# Fitting a nanobody to an acidic site on a TfoX/Sxy regulator

How does a binder grip a surface where acidic side chains sit beside aromatic rings? Carboxylates need polar partners if they are to give up water, while rings offer nonpolar surface to cover. The site considered here, on a TfoX/Sxy family transcriptional regulator from Cocleimonas, mixes both on its helices and loops.

Target sequence, possibly a single domain: MSVSAEYLAYIQDLLCDVPDVSVKAFFGGKSLRSRYRVSPEGEYQEQLEEIQFAMIIDDVLYFVVDDQSRPKYETLGMTPFEYEKKTGTVKVRKFYTAPESCFEDQDVMHEWAKEALQAASRSQ

Starting nanobody: QVQLQESGGGLVQAGGSLRLSCAASGTIGSILFMGWYRQAPGKEREFVATITRRGSTYYADSVKGRFTISRDNAKNTVYLQMNSLKPEDTAVYYCAVSVLIPGGGGRFYRYWGQGTQVTVSS

The predicted pose of the binder on its target:
Amino acid sequence: MSVSAEYLAYIQDLLCDVPDVSVKAFFGGKSLRSRYRVSPEGEYQEQLEEIQFAMIIDDVLYFVVDDQSRPKYETLGMTPFEYEKKTGTVKVRKFYTAPESCFEDQDVMHEWAKEALQAASRSQ
Amino acid sequence: QVQLQESGGGLVQAGGSLRLSCAASGTIGSILFMGWYRQAPGKEREFVATITRRGSTYYADSVKGRFTISRDNAKNTVYLQMNSLKPEDTAVYYCAVSVLIPGGGGRFYRYWGQGTQVTVSS
Repeated sequence: MSVSAEYLAYIQDLLCDVPDVSVKAFFGGKSLRSRYRVSPEGEYQEQLEEIQFAMIIDDVLYFVVDDQSRPKYETLGMTPFEYEKKTGTVKVRKFYTAPESCFEDQDVMHEWAKEALQAASRSQ
Repeated sequence: QVQLQESGGGLVQAGGSLRLSCAASGTIGSILFMGWYRQAPGKEREFVATITRRGSTYYADSVKGRFTISRDNAKNTVYLQMNSLKPEDTAVYYCAVSVLIPGGGGRFYRYWGQGTQVTVSS
């Protein structure tokens, strides 16, 4: 099973300050979505459509990144989601592992999740 | 490197109560959540309850309203108060502790206790 119930509960608990988080099945895992976008100024703005800002696969949390946010993840040593095909490893550079500090401090989790939602908002 | 010791199991009449405890010791990293699973004879181990570091709780539907999970972070101990017990609650109850894997991108390693028997007679 790709996402355990207790892992999902734990992540949702840490994301309590992100408005309107919903969860959907997503390619062997779970998509985390919100009906709020984040403006360039960092403000939450409600909208009609849900935006995916994260995913969980195999009890690992990944955040959405774009070209603007990706360097910060790479500087911290975070890596893209990868999977194996017969022809080799495929890297999905839209999704990077969440920094470990997110799991120890709810305010840190919120800051990174908000940035992920902002990155996702830029790609709309 | 993490040792888990469950206690508090036993035989009880239907409608009765038991309180389970599980203490974690050894080389303990950052504990993310603690919980309980159970396994009846001939069945798969099933989730019962979990509690996060912040104290948020989650329960299987079959035990909601009857069981209460709690933890003492200073003692690395998790408790399961089981009220209104039914014969179908009869199982070996296992403590589980999930510890963050350093450098694992948010992955955790799950440690299991040896289990404590709970038997509910009708």

All structures and binding effects described here are computed, and none is measured. Numbering runs sequentially along each chain, without an antibody scheme. Replacements always belong to the binder, and each design is built on and compared with the incumbent, the best so far.

## CDR3 and its neighboring loops

What do P102R and F108Y do, given that P102 grazes the target's E100 and F108 lies against its Y7 and D59?

Result: The pair is expected to enhance affinity greatly, and this design becomes the incumbent. R102 forms a salt bridge with target E104, while Y108 keeps the ring contacts and adds a hydrogen bond to D59. Each gives an acid a partner, so either may contribute.

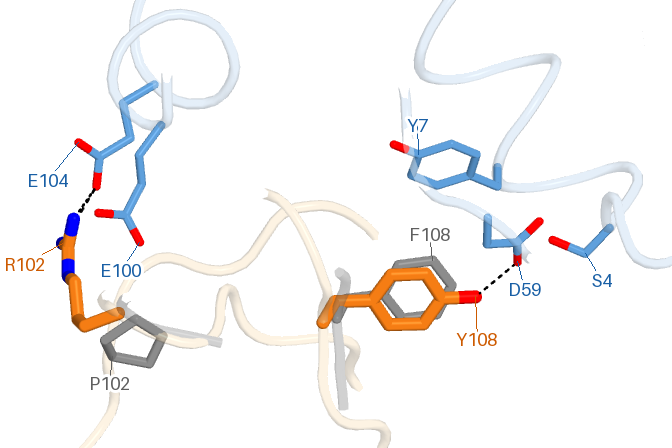
F108Y and P102R near target Y7, D59 and E104, with old side chains gray, new ones orange and target residues blue. Here and below, any dashes link polar atoms that lie close in one sampled model; the text counts only contacts that most of the models share.

L32 rests on target Y10, and Y58 on target A9. What follows from L32Y with Y58R?

Result: The design is far inferior by the score. The pose shifts, Y32 finds no lasting contact, and R58 lies against target D13. Tyrosine may be too bulky at 32, although either replacement could drive the movement.

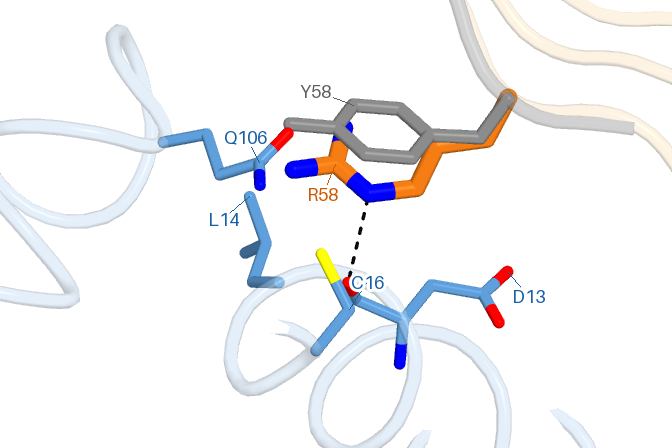
Y58R near target D13, L14 and C16, with the old binder overlaid on the new pose.

How do T52V and G103H fare, when T52 touches target Y10 and hydrogen-bonds to D13, and G103 bonds through its backbone to target E100?

Result: Together they are predicted to be harmless but no help, so the incumbent stays. V52 contacts Y10 and D13, and H103 keeps the backbone bond. Valine's threonine-like shape may suffice at 52. The R102 salt bridge also disappears, suggesting it is dispensable.

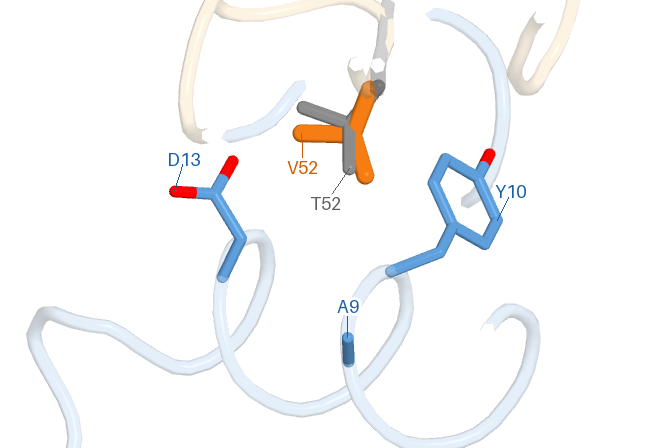
T52V beside target A9, Y10 and D13.

R54 forms a salt bridge with target D13, bonds to its backbone and touches Q106. L100 contacts target E100, F103 and E104. What happens with R54N and L100F?

Result: They are predicted to destabilize the complex severely. N54 holds only a hydrogen bond to Q106, and F100 loses E104. The missing charge, a poorly fitting ring or both could be responsible.

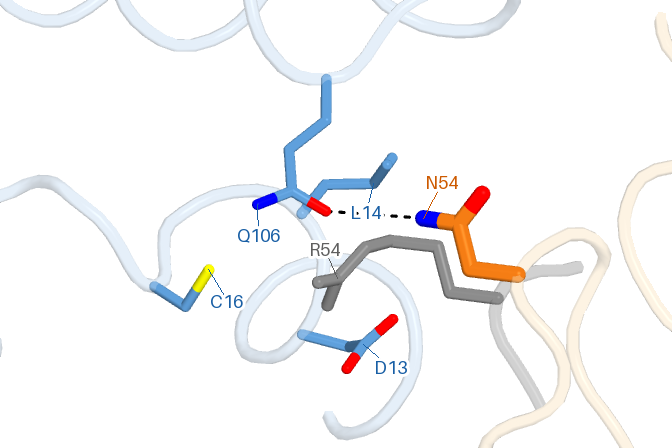
R54N near target D13 and Q106.

What about R102L and Y108P, which replace the partners of target E104 and of target Y7 and D59, respectively?

Result: Affinity is expected to fall sharply. L102 merely brushes target E100, and P108 keeps Y7 but loses D59. Two acids lose their partners, and proline may also distort the loop.

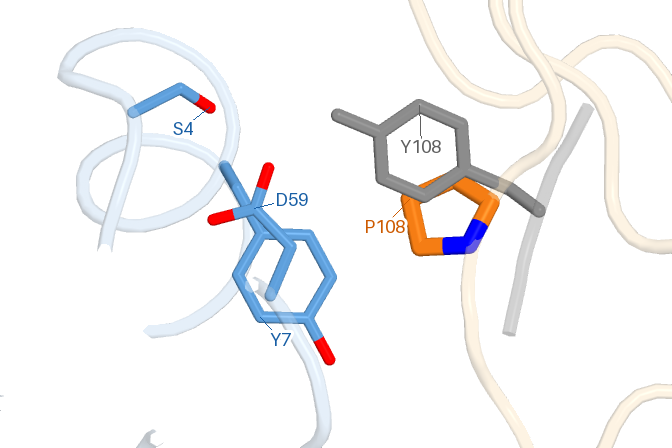
Y108P near target S4, Y7 and D59.

## Around the helix bearing target E6, Y10 and D13

F33 covers target E6, Y7 and Y10, and R110 forms a salt bridge with E6. What is the effect of F33Y with R110K?

Result: This design is predicted to be very harmful. Both residues retain their contacts, although binder F47 loses target E6 and binder L100 loses target E100. These small differences do not readily explain so large a drop.

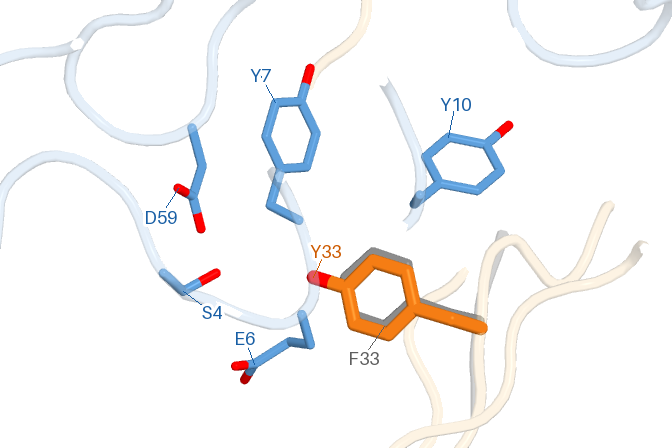
F33Y beside target E6, Y7 and Y10.

And L32M with I101P, where L32 sits on target Y10 and I101 only skims target E100?

Result: The score places this design far below the incumbent. M32 reaches target F103 as well as Y10, and P101 still skims E100, while contacts elsewhere are both gained and lost. Proline may constrain CDR3 awkwardly, or flexible methionine may cost more to hold in place.

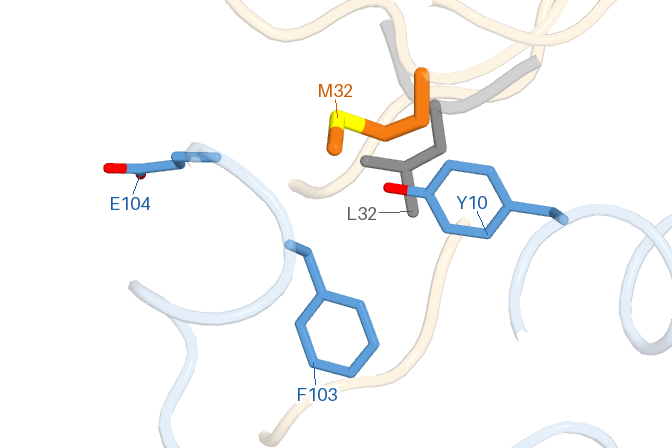
L32M near target Y10, F103 and E104.

How does R54N, at the contact with target D13 and Q106, behave alongside R107K, at the contact with target V60?

Result: Affinity is expected to stay about the same, and the incumbent remains. N54 hydrogen-bonds to both D13 and Q106, and K107 still touches V60. A charge at 54 thus seems optional. The earlier loss more likely involves L100F, though N54 also misses D13 in that design.

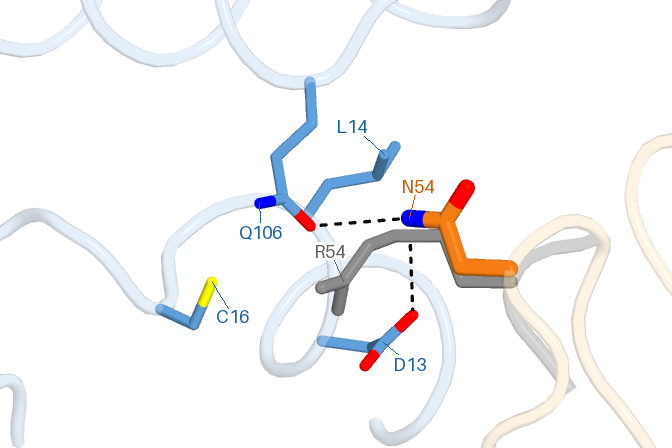
R54N beside target D13, L14, C16 and Q106.

What comes of L32F and G104N, replacing the leucine on target Y10 and a glycine that grazes target E100?

Result: They are predicted to destabilize the complex badly. No reliable binding pose emerges, so contacts offer no explanation. A second poor showing for a ring at 32 hints at crowding, but the loop may also need its glycine.

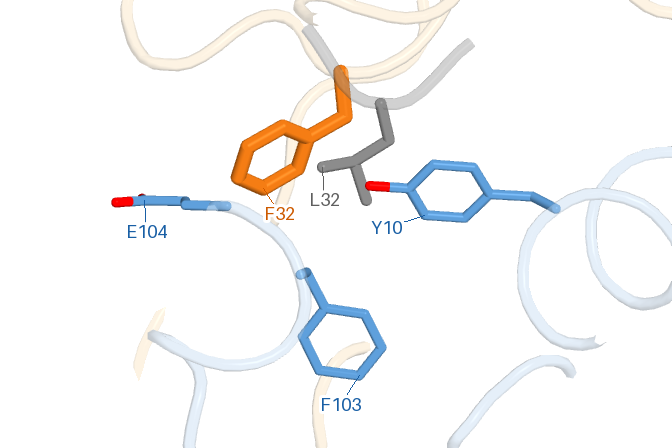
L32F near target Y10, F103 and E104.

L32 leans on target Y10, while S98 has no persistent target contact. How do L32I and S98G compare with the incumbent?

Result: They are predicted to be helpful, and both carry forward. I32 contacts target Y7 and Y10, which binder F33 now leaves. G98 stays out of contact, but binder Y108 gains a hydrogen bond to target S4, and the binder's G106 backbone gains one to Y7. Isoleucine may fit the tyrosines better, or glycine may let CDR3 settle.

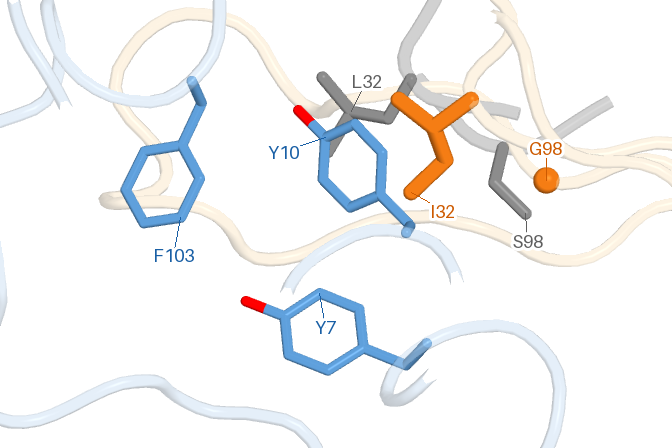
L32I and S98G, with target Y7, Y10 and F103.

## CDR2 and the loops beside it

T52 touches target A9 and hydrogen-bonds to D13. Y108 lies on target Y7 and bonds to S4 and D59. What do T52N and Y108F bring?

Result: The pair is expected to reduce affinity greatly. N52 keeps the D13 bond but loses the packing, and F108 keeps the packing but loses both bonds. This fits a role for the hydroxyl at 108 and for a branched shape at 52, without separating them.

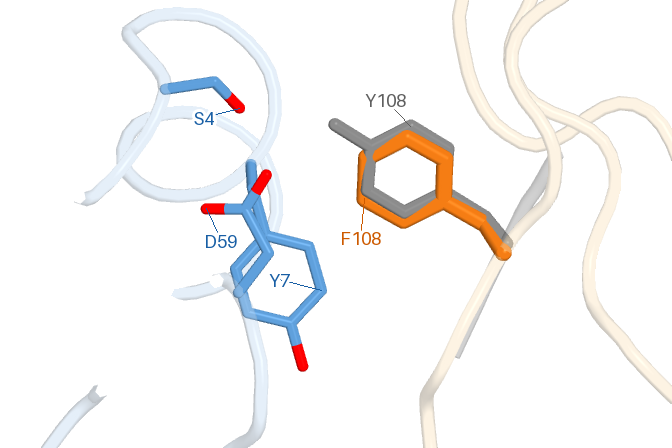
Y108F near target S4, Y7 and D59.

What of Y58V and Y109E, when Y58 now just brushes target A9 and Y109 makes no consistent target contact?

Result: The design is superior by the score and becomes the incumbent. V58 lightly touches target A5 and A9, and E109 stays off the target. The contacts do not account for the gain.

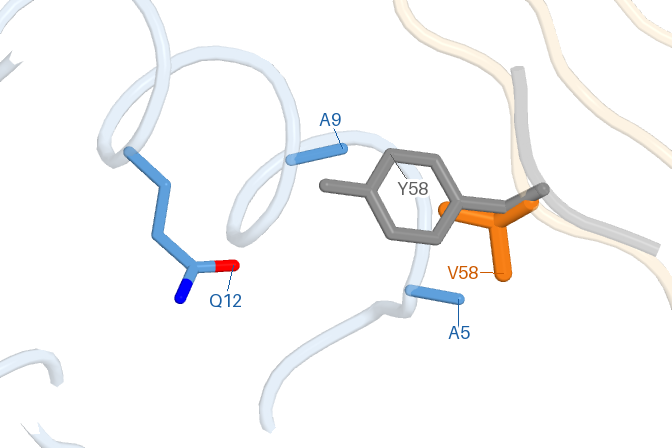
Y58V near target A5, A9 and Q12.

S30 grazes target E104, and T50 lies against target E6. Where do S30G and T50V lead?

Result: They are predicted to be harmful. G30 has no stable contact, V50 still touches E6, and binder I32 loses target Y7. A carboxylate may prefer threonine's polarity to valine, or glycine may loosen CDR1.

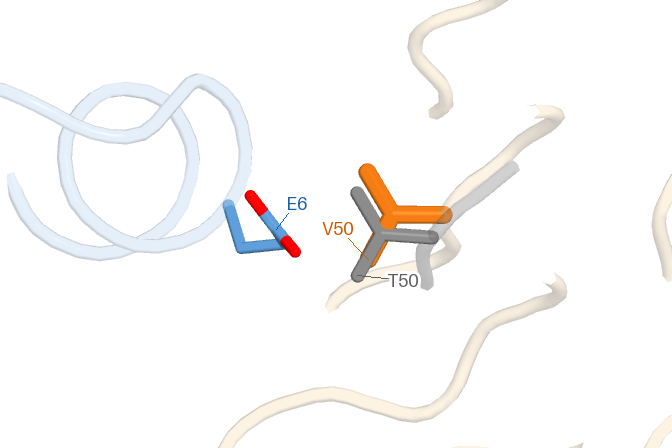
T50V beside target E6.

How does the complex respond to F33K and G106Q, where F33 contacts target E6 and the G106 backbone bonds to target Y7?

Result: Predicted affinity drops steeply, and no dependable pose is found. Lysine might seem a match for E6, but it removes a broad packing surface, and glutamine may not fit where glycine approaches so closely. Both explanations are conjecture.

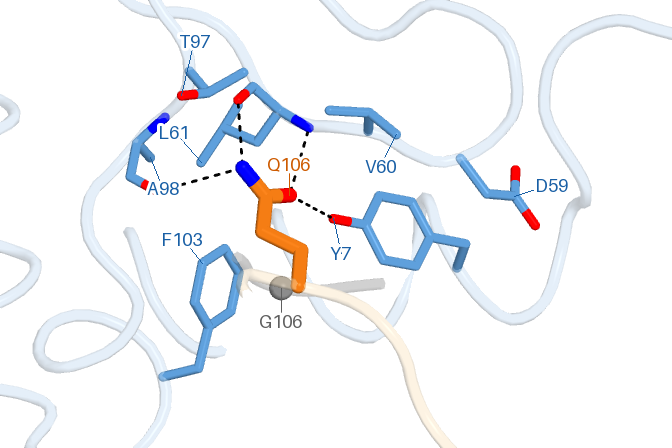
G106Q near target Y7, D59, V60 and L61.

What happens when T50K and T52F replace the threonines facing target E6 and target A9 and D13, respectively?

Result: This design is far inferior by the score, and its placement on the target is uncertain. Both side chains are much larger than threonine and plausibly crowd the helix.

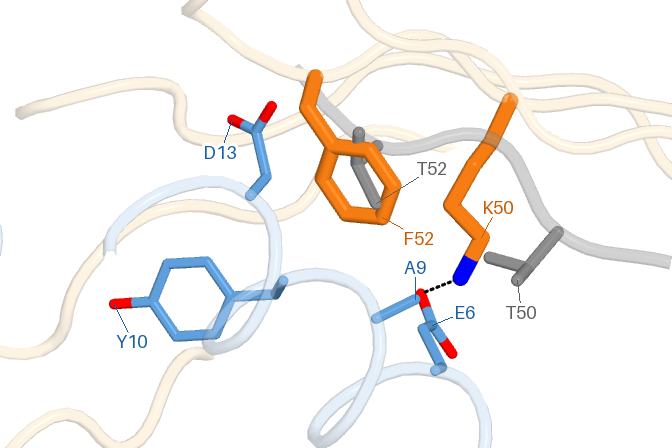
T50K and T52F near target E6, A9, Y10 and D13.

## The whole interface

The best design carries L32I, Y58V, S98G, P102R, F108Y and Y109E. It is far superior to the start by the score, and its interface is confidently predicted.

Final nanobody: QVQLQESGGGLVQAGGSLRLSCAASGTIGSIIFMGWYRQAPGKEREFVATITRRGSTVYADSVKGRFTISRDNAKNTVYLQMNSLKPEDTAVYYCAVGVLIRGGGGRYERYWGQGTQVTVSS

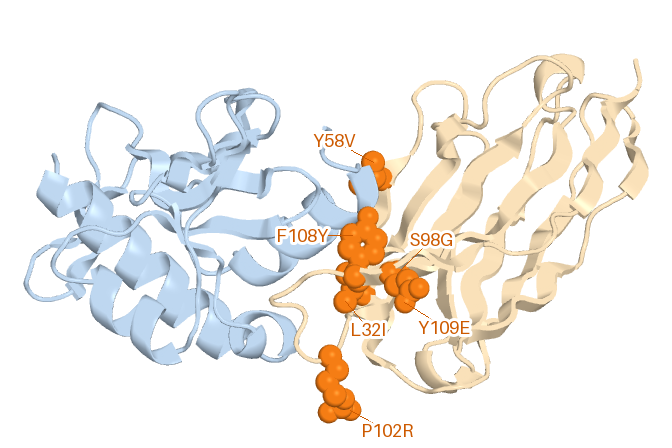
The final complex, with the target pale blue, the binder pale orange and side chains that differ from the start as orange spheres.

So what does this target want? The predictions favor surrounding its E6 with binder F33, F47 and T50, a hydrogen bond from Y37 and a salt bridge from R110. Target D13 takes hydrogen bonds from binder T52 and S56, with R54 alongside. In the pairs tried, valine is tolerated at 52 and asparagine can serve at 54.

They also favor a branched aliphatic residue at binder 32, against target Y7 and Y10, and tyrosine at 108, whose ring covers Y7 while its hydroxyl reaches S4 and D59. Binder L100 and R107 cover target F103 and V60, and the backbones of binder G103 and G106 bond to target E100 and Y7. R102 is retained, but its salt bridge is not among the final contacts.

The models argue against rings or methionine at binder 32, bulk at 50 and 52, phenylalanine at 100, proline at 101 or 108, and replacing F33, G104 or G106. Because every replacement comes in a pair, each warning is an inference. Despite the site's acidity, the predictions favor close fit and well-placed hydrogen bonds over simply adding positive charge.